# Designing a nanobody against a Brevibacterium glyoxalase-domain protein

The target is a glyoxalase/fosfomycin resistance/dioxygenase domain-containing protein from Brevibacterium casei.

Target sequence: MPVSPHVFISGGQCAAAFERYRDILGGDLTIALAKDAPPEARMPGAPEDSVMHAELDLGDSRIMGADDPTGTGDAMTGVALFYAAPDPEVAKRIFDVLAEGGEVQMPFAPTFWSAGFGACIDQFGVPWMIDTTQEPAPQ

Starting nanobody: EVQLVESGGGLVQAGGSLGLSCSASGLTSSILQTGWYRQAPGKQREFVARISLAGSTNYADTVKGRFTISRDNAKNTVYLQMNSLKPEDTAVYYCSSLSSYGRRYWGQGTLVTVSS

Here is the predicted structure of the unmutated complex.
């Protein structure tokens, strides 16, 4: 099993976030709620509908997450989820949809290393880098 | 708003093939995924296949290996190629799209009849 990222989503939004990622990227989504777990596995005081585990299986990779049990809402810094699409027009659309309701950190555009690259923090506080596998024109 | 129009339905013999098309118009840049559902007479509507914005595909177990979903982004069109058709594939096939703002859109449907 390769190393897989795990994110904590604040505000009870983990299910909404992972459903949106599934709608954008595809894959198989599994969600385990606190109410469906054995009592010994639950955080005391966790809401019944809180997500204890979410997993989006993309085939060659997966993303995992849970509702933030601390309630602090601390920002995710110094990390990002990375995704590359083959077509820069598809990559641009993925970037725009992820950035919706969030914050653009680097506008999606060609660079010297990429036919299209951008960085954003999505509406759930998850940082993304979206790239294109199509190579830029030769120098 | 998004409008979806299916085409390609018809009568086909068991073991045959048929291709369906779903053309999207309106606010097509908002579409996150497009898929096909079907409803046989007296049955509940069931999932057939879908394709996400990233191009990832999913299929119902009953159609895996026989049906292929694909798309042409330039034409805003999604296709369902149906091979090795069986009489139990007879249904009205509906195209459906999910928008980025959470609304699901449906076409009017196209009838596929598979005769034995």
């Amino acid at each position: 099993m390769p190393v897989s990222p795990h994110v904590f989503i604040s505000g009870g939004q983990c299910a909404a976030a992972f459903e949106r990622y599934r709608d954008i990227l595809g894959g198989d989504l599994t969600i385990a709620l606190a109410k469906d777990a054995p009592p010994e596995a639950r955080m005391p005081g966790a809401p019944e509908d809180s997500v204890m585990h979410a997993e989006l299986d993309l085939g060659d990779s997966r993303i995992m997450g849970a509702d933030d049990p601390t309630g602090t809402g601390d920002a995710m810094t110094g990390v990002a989820l990375f995704y590359a699409a083959p077509d820069p027009e598809v990559a641009k659309r993925i970037f725009d949809v992820l950035a919706e309701g969030g914050e653009v950190q680097m506008p999606f555009a060609p660079t010297f290393w990429s036919a299209g690259f951008g960085a954003c923090i999505d509406q759930f506080g998850v940082p993304w880098m979206i790239d294109t596998t199509q190579e830029p024109a030769p120098q | 708003e998004v409008q979806l129009v299916e085409s390609g339905g018809g009568l086909v013999q068991a073991g045959g093939s048929l291709g369906l098309s779903c053309s999207a118009s309106g606010l097509t840049s908002s579409i996150l995924q497009t898929g096909w559902y079907r409803q046989a007479p007296g049955k509940q509507r069931e999932f057939v296949a879908r394709i996400s914005l990233a191009g990832s595909t999913n299929y119902a177990d009953t159609v895996k290996g026989r049906f292929t979903i694909s798309r042409d982004n330039a034409k805003n069109t999604v296709y369902l190629q149906m091979n090795s058709l069986k009489p139990e594939d007879t249904a009205v096939y509906y195209c459906s799209s999910l928008s980025s703002y959470g609304r699901r859109y449906w076409g009017q449907g196209t009838l596929v009849t598979v005769s034995s």

The site on the target includes helical residues Arg20, Asp23, Ile24, Leu25, Arg93, Ile94 and Val97, with neighbouring loops and strands. Numbering is sequential along each chain, not an antibody scheme.

All structures and binding outcomes here are computed, and would need experiments to confirm them. Each variant edits the binder's running best, initially the starting nanobody.

## Contacts across the three binding loops

Binder Ile31 hydrogen-bonds through its backbone to target Arg93, and binder Asn58 bonds to target Asp28. What is the predicted outcome of Ile31Tyr/Asn58Ala?

Predicted binding is impaired, and no reliable pose emerges. Losing the Asp28 bond may contribute, but the edits cannot be separated.

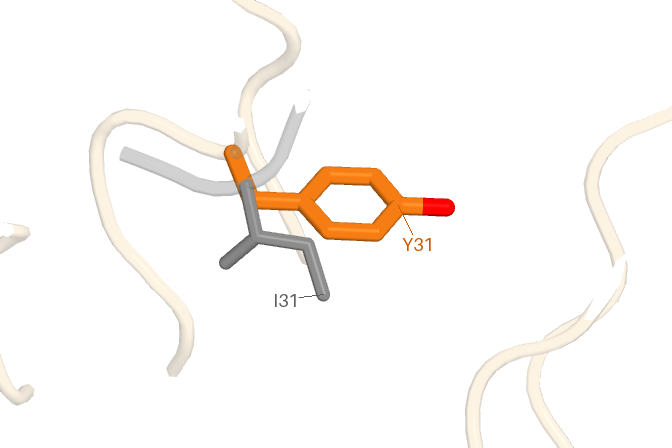
Ile31Tyr, with the old side chain gray and the new orange; target residues, blue in close-ups, are too distant to appear here. Only one of the repeated predictions is pictured each time, with dashes for its possible hydrogen bonds; the description keeps to bonds found in a majority of the models.

Binder Gln33 hydrogen-bonds to target Asp23. Does Gln33Phe make the modelled binder less sticky?

Yes, predicted binding is much weaker, and the pose is uncertain. Phenylalanine cannot replace that bond and probably crowds the carboxylate.

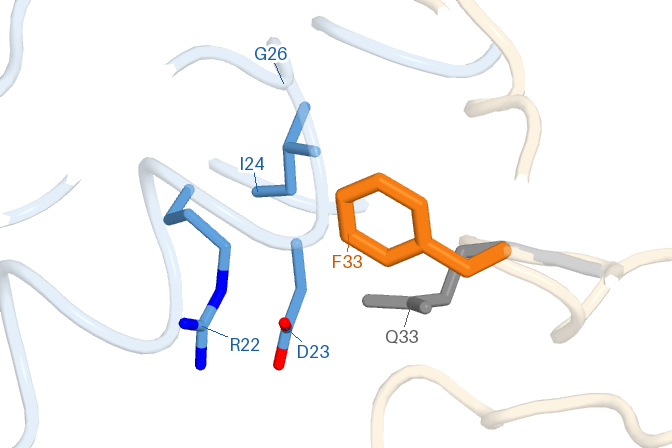
Gln33Phe laid onto the earlier pose, near target Arg22, Asp23 and Ile24.

Binder Tyr101, in CDR3, has no lasting target contact. What would you expect Tyr101Ser to do to binding?

It is predicted to strengthen it greatly, and becomes the running best. Serine makes no lasting contact either, though binder Leu53 now rests against target Val97. Removing the ring may let the loops settle differently, but the contacts alone do not explain the gain.

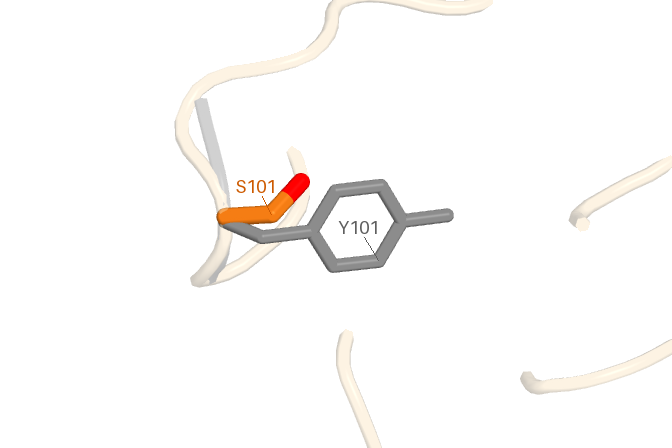
Tyr101Ser, with no target residue near enough to draw.

Binder Ala54 shares a backbone hydrogen bond with target Ile24 and touches Leu25; binder Leu98 lies against target Asp23. Should Ala54Tyr/Leu98Asn go into affinity maturation?

No; it severely undermines predicted binding, leaving no dependable pose. Tyrosine may be too large where the backbones meet, and asparagine may sacrifice leucine's packing.

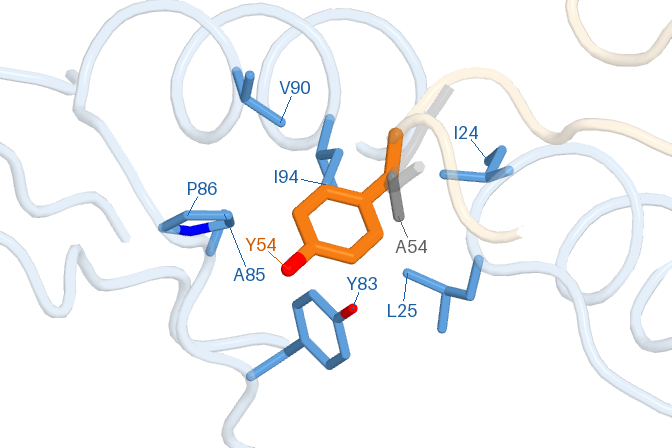
Ala54Tyr among target Ile24, Leu25, Tyr83 and Val90.

Binder Leu32 nestles against target Asp23, Ile24 and Val97. Binder Ser100 bonds to target Glu100 and, through its own backbone, Arg20. Would Leu32Pro/Ser100Thr lose grip in the model?

Yes, the predicted grip loosens sharply. Pro32 holds no steady contact, Thr100's backbone bonds to target Gln123 instead, and binder Gln33 and Leu98 leave target Asp23. New packing by binder Ser52 and Asn73 suggests a shifted pose, perhaps because proline reshapes CDR1.

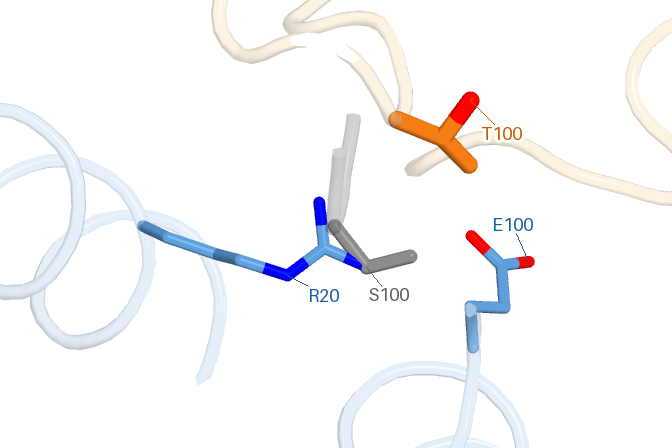
Ser100Thr near target Arg20 and Glu100, with the old binder laid onto the new pose.

Binder Ala54 and Ser100 use their backbones to bond to target Ile24 and Arg20, respectively. With Ala54Gly/Ser100Gly, would the modelled binder hold more firmly?

No, it is predicted to hold far less firmly and cannot be placed with confidence. Glycine retains those backbone groups, so added flexibility or lost side-chain contacts may be responsible.

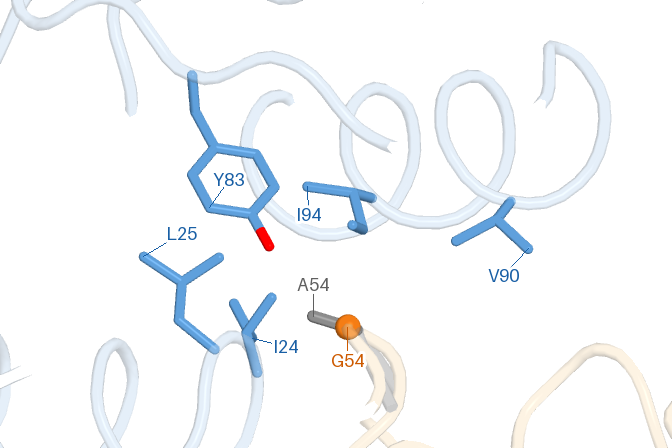
Ala54Gly beside target Ile24, Leu25 and Ile94.

Binder Ile31 bonds to target Arg93, and binder Ser100 to target Arg20 and Glu100. How would you characterise the computed effect of Ile31Met/Ser100Asn?

Computed binding is badly impaired. Without a trustworthy pose, the contacts offer no explanation.

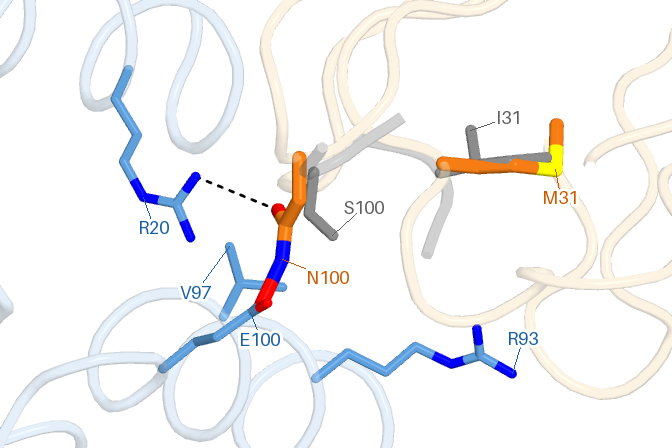
Ile31Met/Ser100Asn with target Arg20, Arg93, Val97 and Glu100.

## Along target Asp23 to Asp28

Binder Gln33 bonds to target Asp23, while binder Ser99 has no consistent partner. Is Gln33Asn/Ser99Ala predicted to be less sticky?

No, it is stickier in the model and becomes the running best. Asn33 bonds to both the backbone and side chain of Asp23, while Ala99 finds no steady contact. The shorter amide may fit better, though alanine could help indirectly.

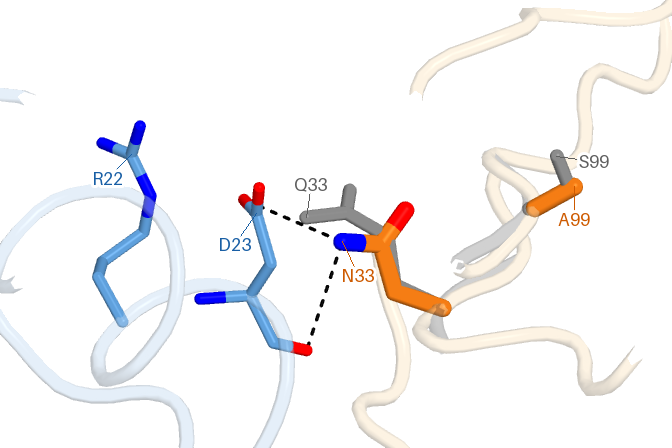
Gln33Asn/Ser99Ala with target Arg22 and Asp23.

Binder Thr28, in CDR1, lacks a stable contact, and Ser56, in CDR2, only grazes target Leu25, Gly26 and Gly27. What would you expect from Thr28Val/Ser56Arg?

Predicted binding strengthens, making this the running best. Val28's backbone bonds to target Arg93. Arg56 bonds to the backbones of target Leu25 and Leu58 and lies against both and Gly26. Binder Asn58 regains its bond to target Asp28, while binder Leu53 leaves target Val97. Arginine's reach and hydrogen-bond donors plausibly suit exposed carbonyls, but either edit could contribute.

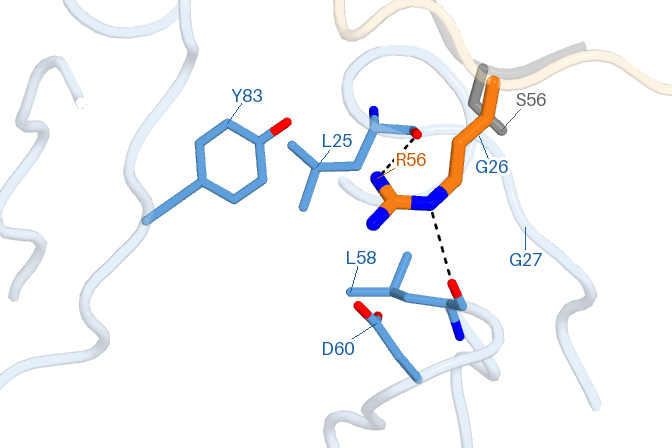
Ser56Arg near target Leu25, Gly26, Leu58 and Asp60.

Binder Arg56 now bridges target Leu25 and Leu58, and binder Asn58 engages target Asp28. Does Arg56Asn/Asn58Tyr belong in affinity maturation?

No; predicted binding falls steeply. Asn56 keeps only the bond to Leu25's backbone, and Tyr58 merely brushes Asp28. Both losses probably matter.

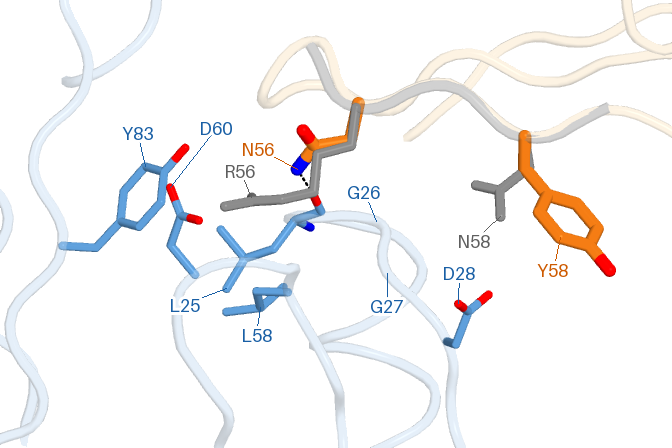
Arg56Asn/Asn58Tyr with target Leu25, Asp28 and Leu58.

Binder Asn33 and Ala54 bond to the backbones of target Asp23 and Ile24, respectively. Would Asn33Asp/Ala54Leu loosen the modelled grip?

Yes, the predicted grip loosens greatly, with no convincing pose. The new aspartate may repel Asp23, and leucine may force the backbones apart.

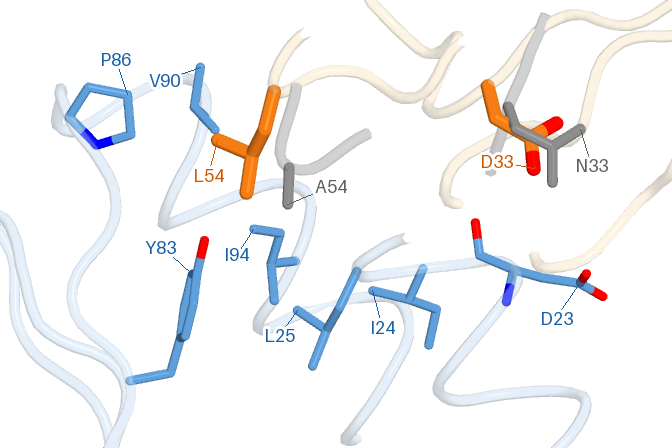
Asn33Asp/Ala54Leu with target Asp23, Ile24 and Leu25.

## Around target Val97

Binder Ile31 bonds to target Arg93, and binder Ser100 to target Arg20 and Glu100. Would Ile31Gln/Ser100Gln be expected to hold more firmly?

No, its computed hold is far weaker. Gln100 keeps both bonds and adds packing against target Val97 and Glu100. However, binder positions 28 and 31 lose target Arg93, Leu32 loses target Ile24, and Asn33 loses its bond to target Asp23. The local gain seems outweighed by disruption across CDR1.

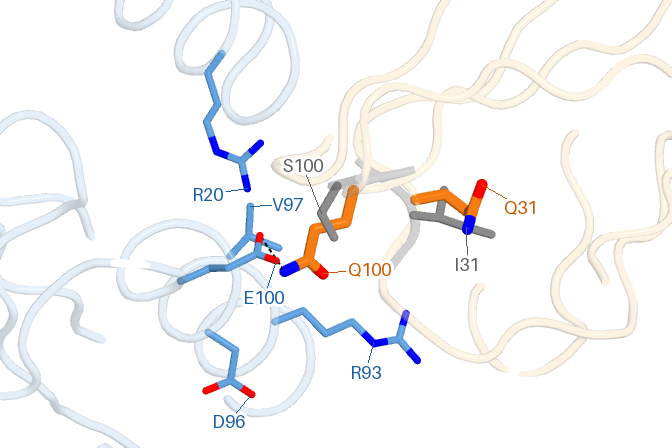
Ile31Gln/Ser100Gln with target Arg20, Arg93, Val97 and Glu100.

Binder Asn33 bonds to target Asp23, while binder Ser100 links target Arg20 and Glu100. What outcome is predicted for Asn33Val/Ser100Tyr?

Modelled binding is severely impaired, and the pose is unresolved. Valine's side chain cannot hydrogen-bond, and tyrosine may be too bulky for serine's place.

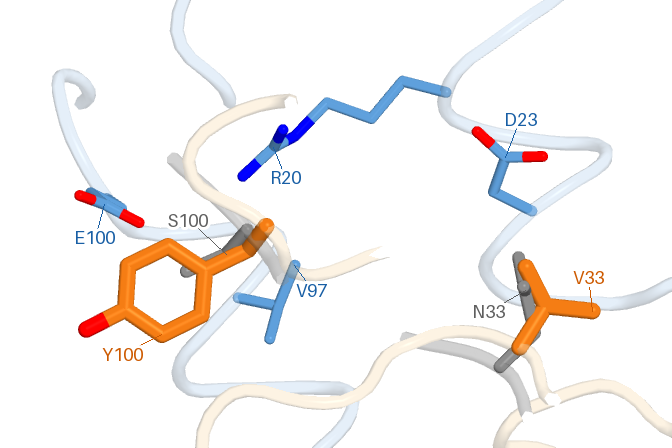
Asn33Val/Ser100Tyr with target Arg20, Asp23 and Glu100.

Binder Leu32 touches target Asp23, Ile24 and Val97, and binder Asn33 bonds to Asp23's backbone. Does Leu32Phe/Asn33Ser reduce predicted stickiness?

Yes, the modelled binder is much less sticky and has no assured placement. The ring may overfill leucine's space, while serine may fall short of the backbone.

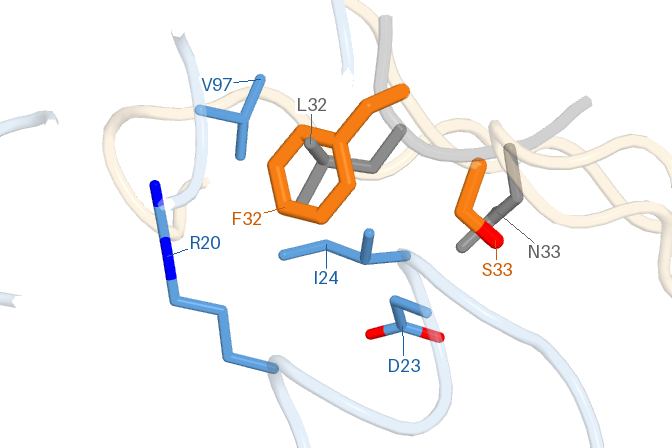
Leu32Phe/Asn33Ser with target Asp23, Ile24 and Val97.

Leu32Ile changes only the branching of the side chain against target Asp23, Ile24 and Val97. Should it go into affinity maturation?

No; it undermines predicted binding. Ile32 touches the same three residues, and binder Ser100 adds packing against Val97. The contacts do not explain the decline; a subtler difference in shape might.

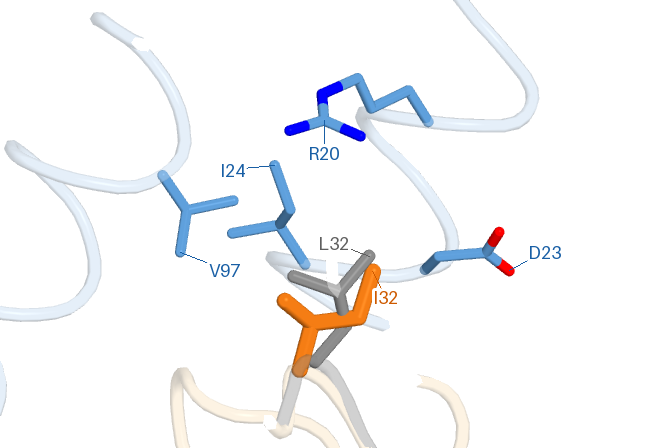
Leu32Ile beside target Asp23, Ile24 and Val97.

## The CDR2 and CDR3 flanks

Binder Val28's backbone bonds to target Arg93, and binder Arg56 spans target Leu25, Gly26 and Leu58. Would Val28Ile/Arg56Ser lose grip in the model?

Yes, its predicted grip loosens. Ile28 preserves the Arg93 bond. Ser56 touches target Gly26 and bonds to Gly27's backbone but misses Leu25 and Leu58, so lost reach is the likelier cause.

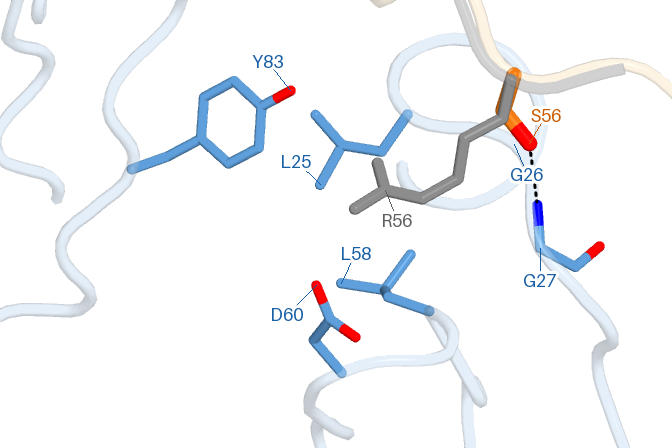
Arg56Ser near target Leu25, Gly26, Gly27 and Leu58.

Binder Thr34 has no persistent target contact, whereas Arg56 bonds to target Leu25 and Leu58. Would Thr34Ser/Arg56Gly give a firmer predicted hold?

No, the computed hold is weaker. Ser34 likewise lacks a partner, and Gly56 only skims Leu25. This again suggests that arginine matters, although Thr34Ser could contribute.

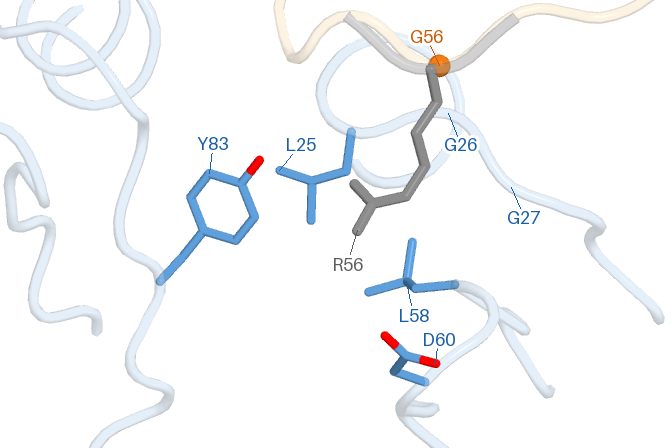
Arg56Gly near target Leu25, Gly26 and Leu58.

Binder Ser100 bonds to target Arg20 and Glu100. How would you characterise the predicted effect of Ser100Thr alone?

Predicted binding is impaired. Thr100 keeps the Arg20 bond and meets target Val97 but loses the Glu100 bond, while binder Leu32 loses target Ile24. The added methyl may turn the hydroxyl away and disturb nearby packing.

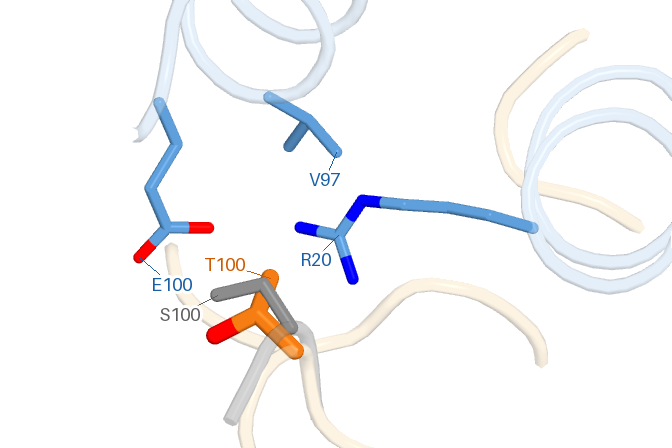
Ser100Thr with target Arg20, Val97 and Glu100.

## The whole interface

The overall best carries Thr28Val/Gln33Asn/Ser56Arg/Ser99Ala/Tyr101Ser. Its predicted binding is far better than the starting nanobody's, and its interface is modelled with confidence.

Final sequence: EVQLVESGGGLVQAGGSLGLSCSASGLVSSILNTGWYRQAPGKQREFVARISLAGRTNYADTVKGRFTISRDNAKNTVYLQMNSLKPEDTAVYYCSSLASSGRRYWGQGTLVTVSS

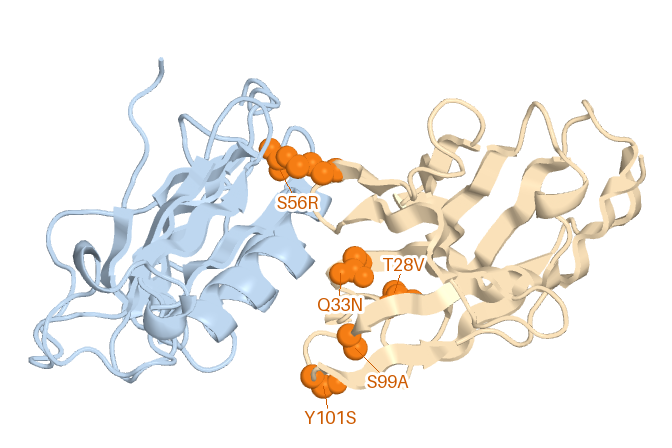
The final complex, with the target pale blue, the binder pale orange and the changed side chains as orange spheres.

The predictions favor a binder that hydrogen-bonds to the target backbone from Asp23 to Leu25, using Asn33, Ser52, Leu53 and Ala54. Binder Leu32, Leu53 and Leu98 supply packing, and the backbones of Val28 and Ile31 engage target Arg93.

Single edits support leucine over isoleucine at binder position 32, serine over threonine at 100, and serine over tyrosine at 101. Paired edits suggest a short neutral amide at 33, alanine at 54, a long hydrogen-bond donor such as arginine at 56, and asparagine at 58, facing target Asp28.

The predictions disfavor phenylalanine at binder position 33. With less certainty, they argue against an acid there, replacing Ile31, proline or a ring at 32, and either glycine or bulk at 54 and 100.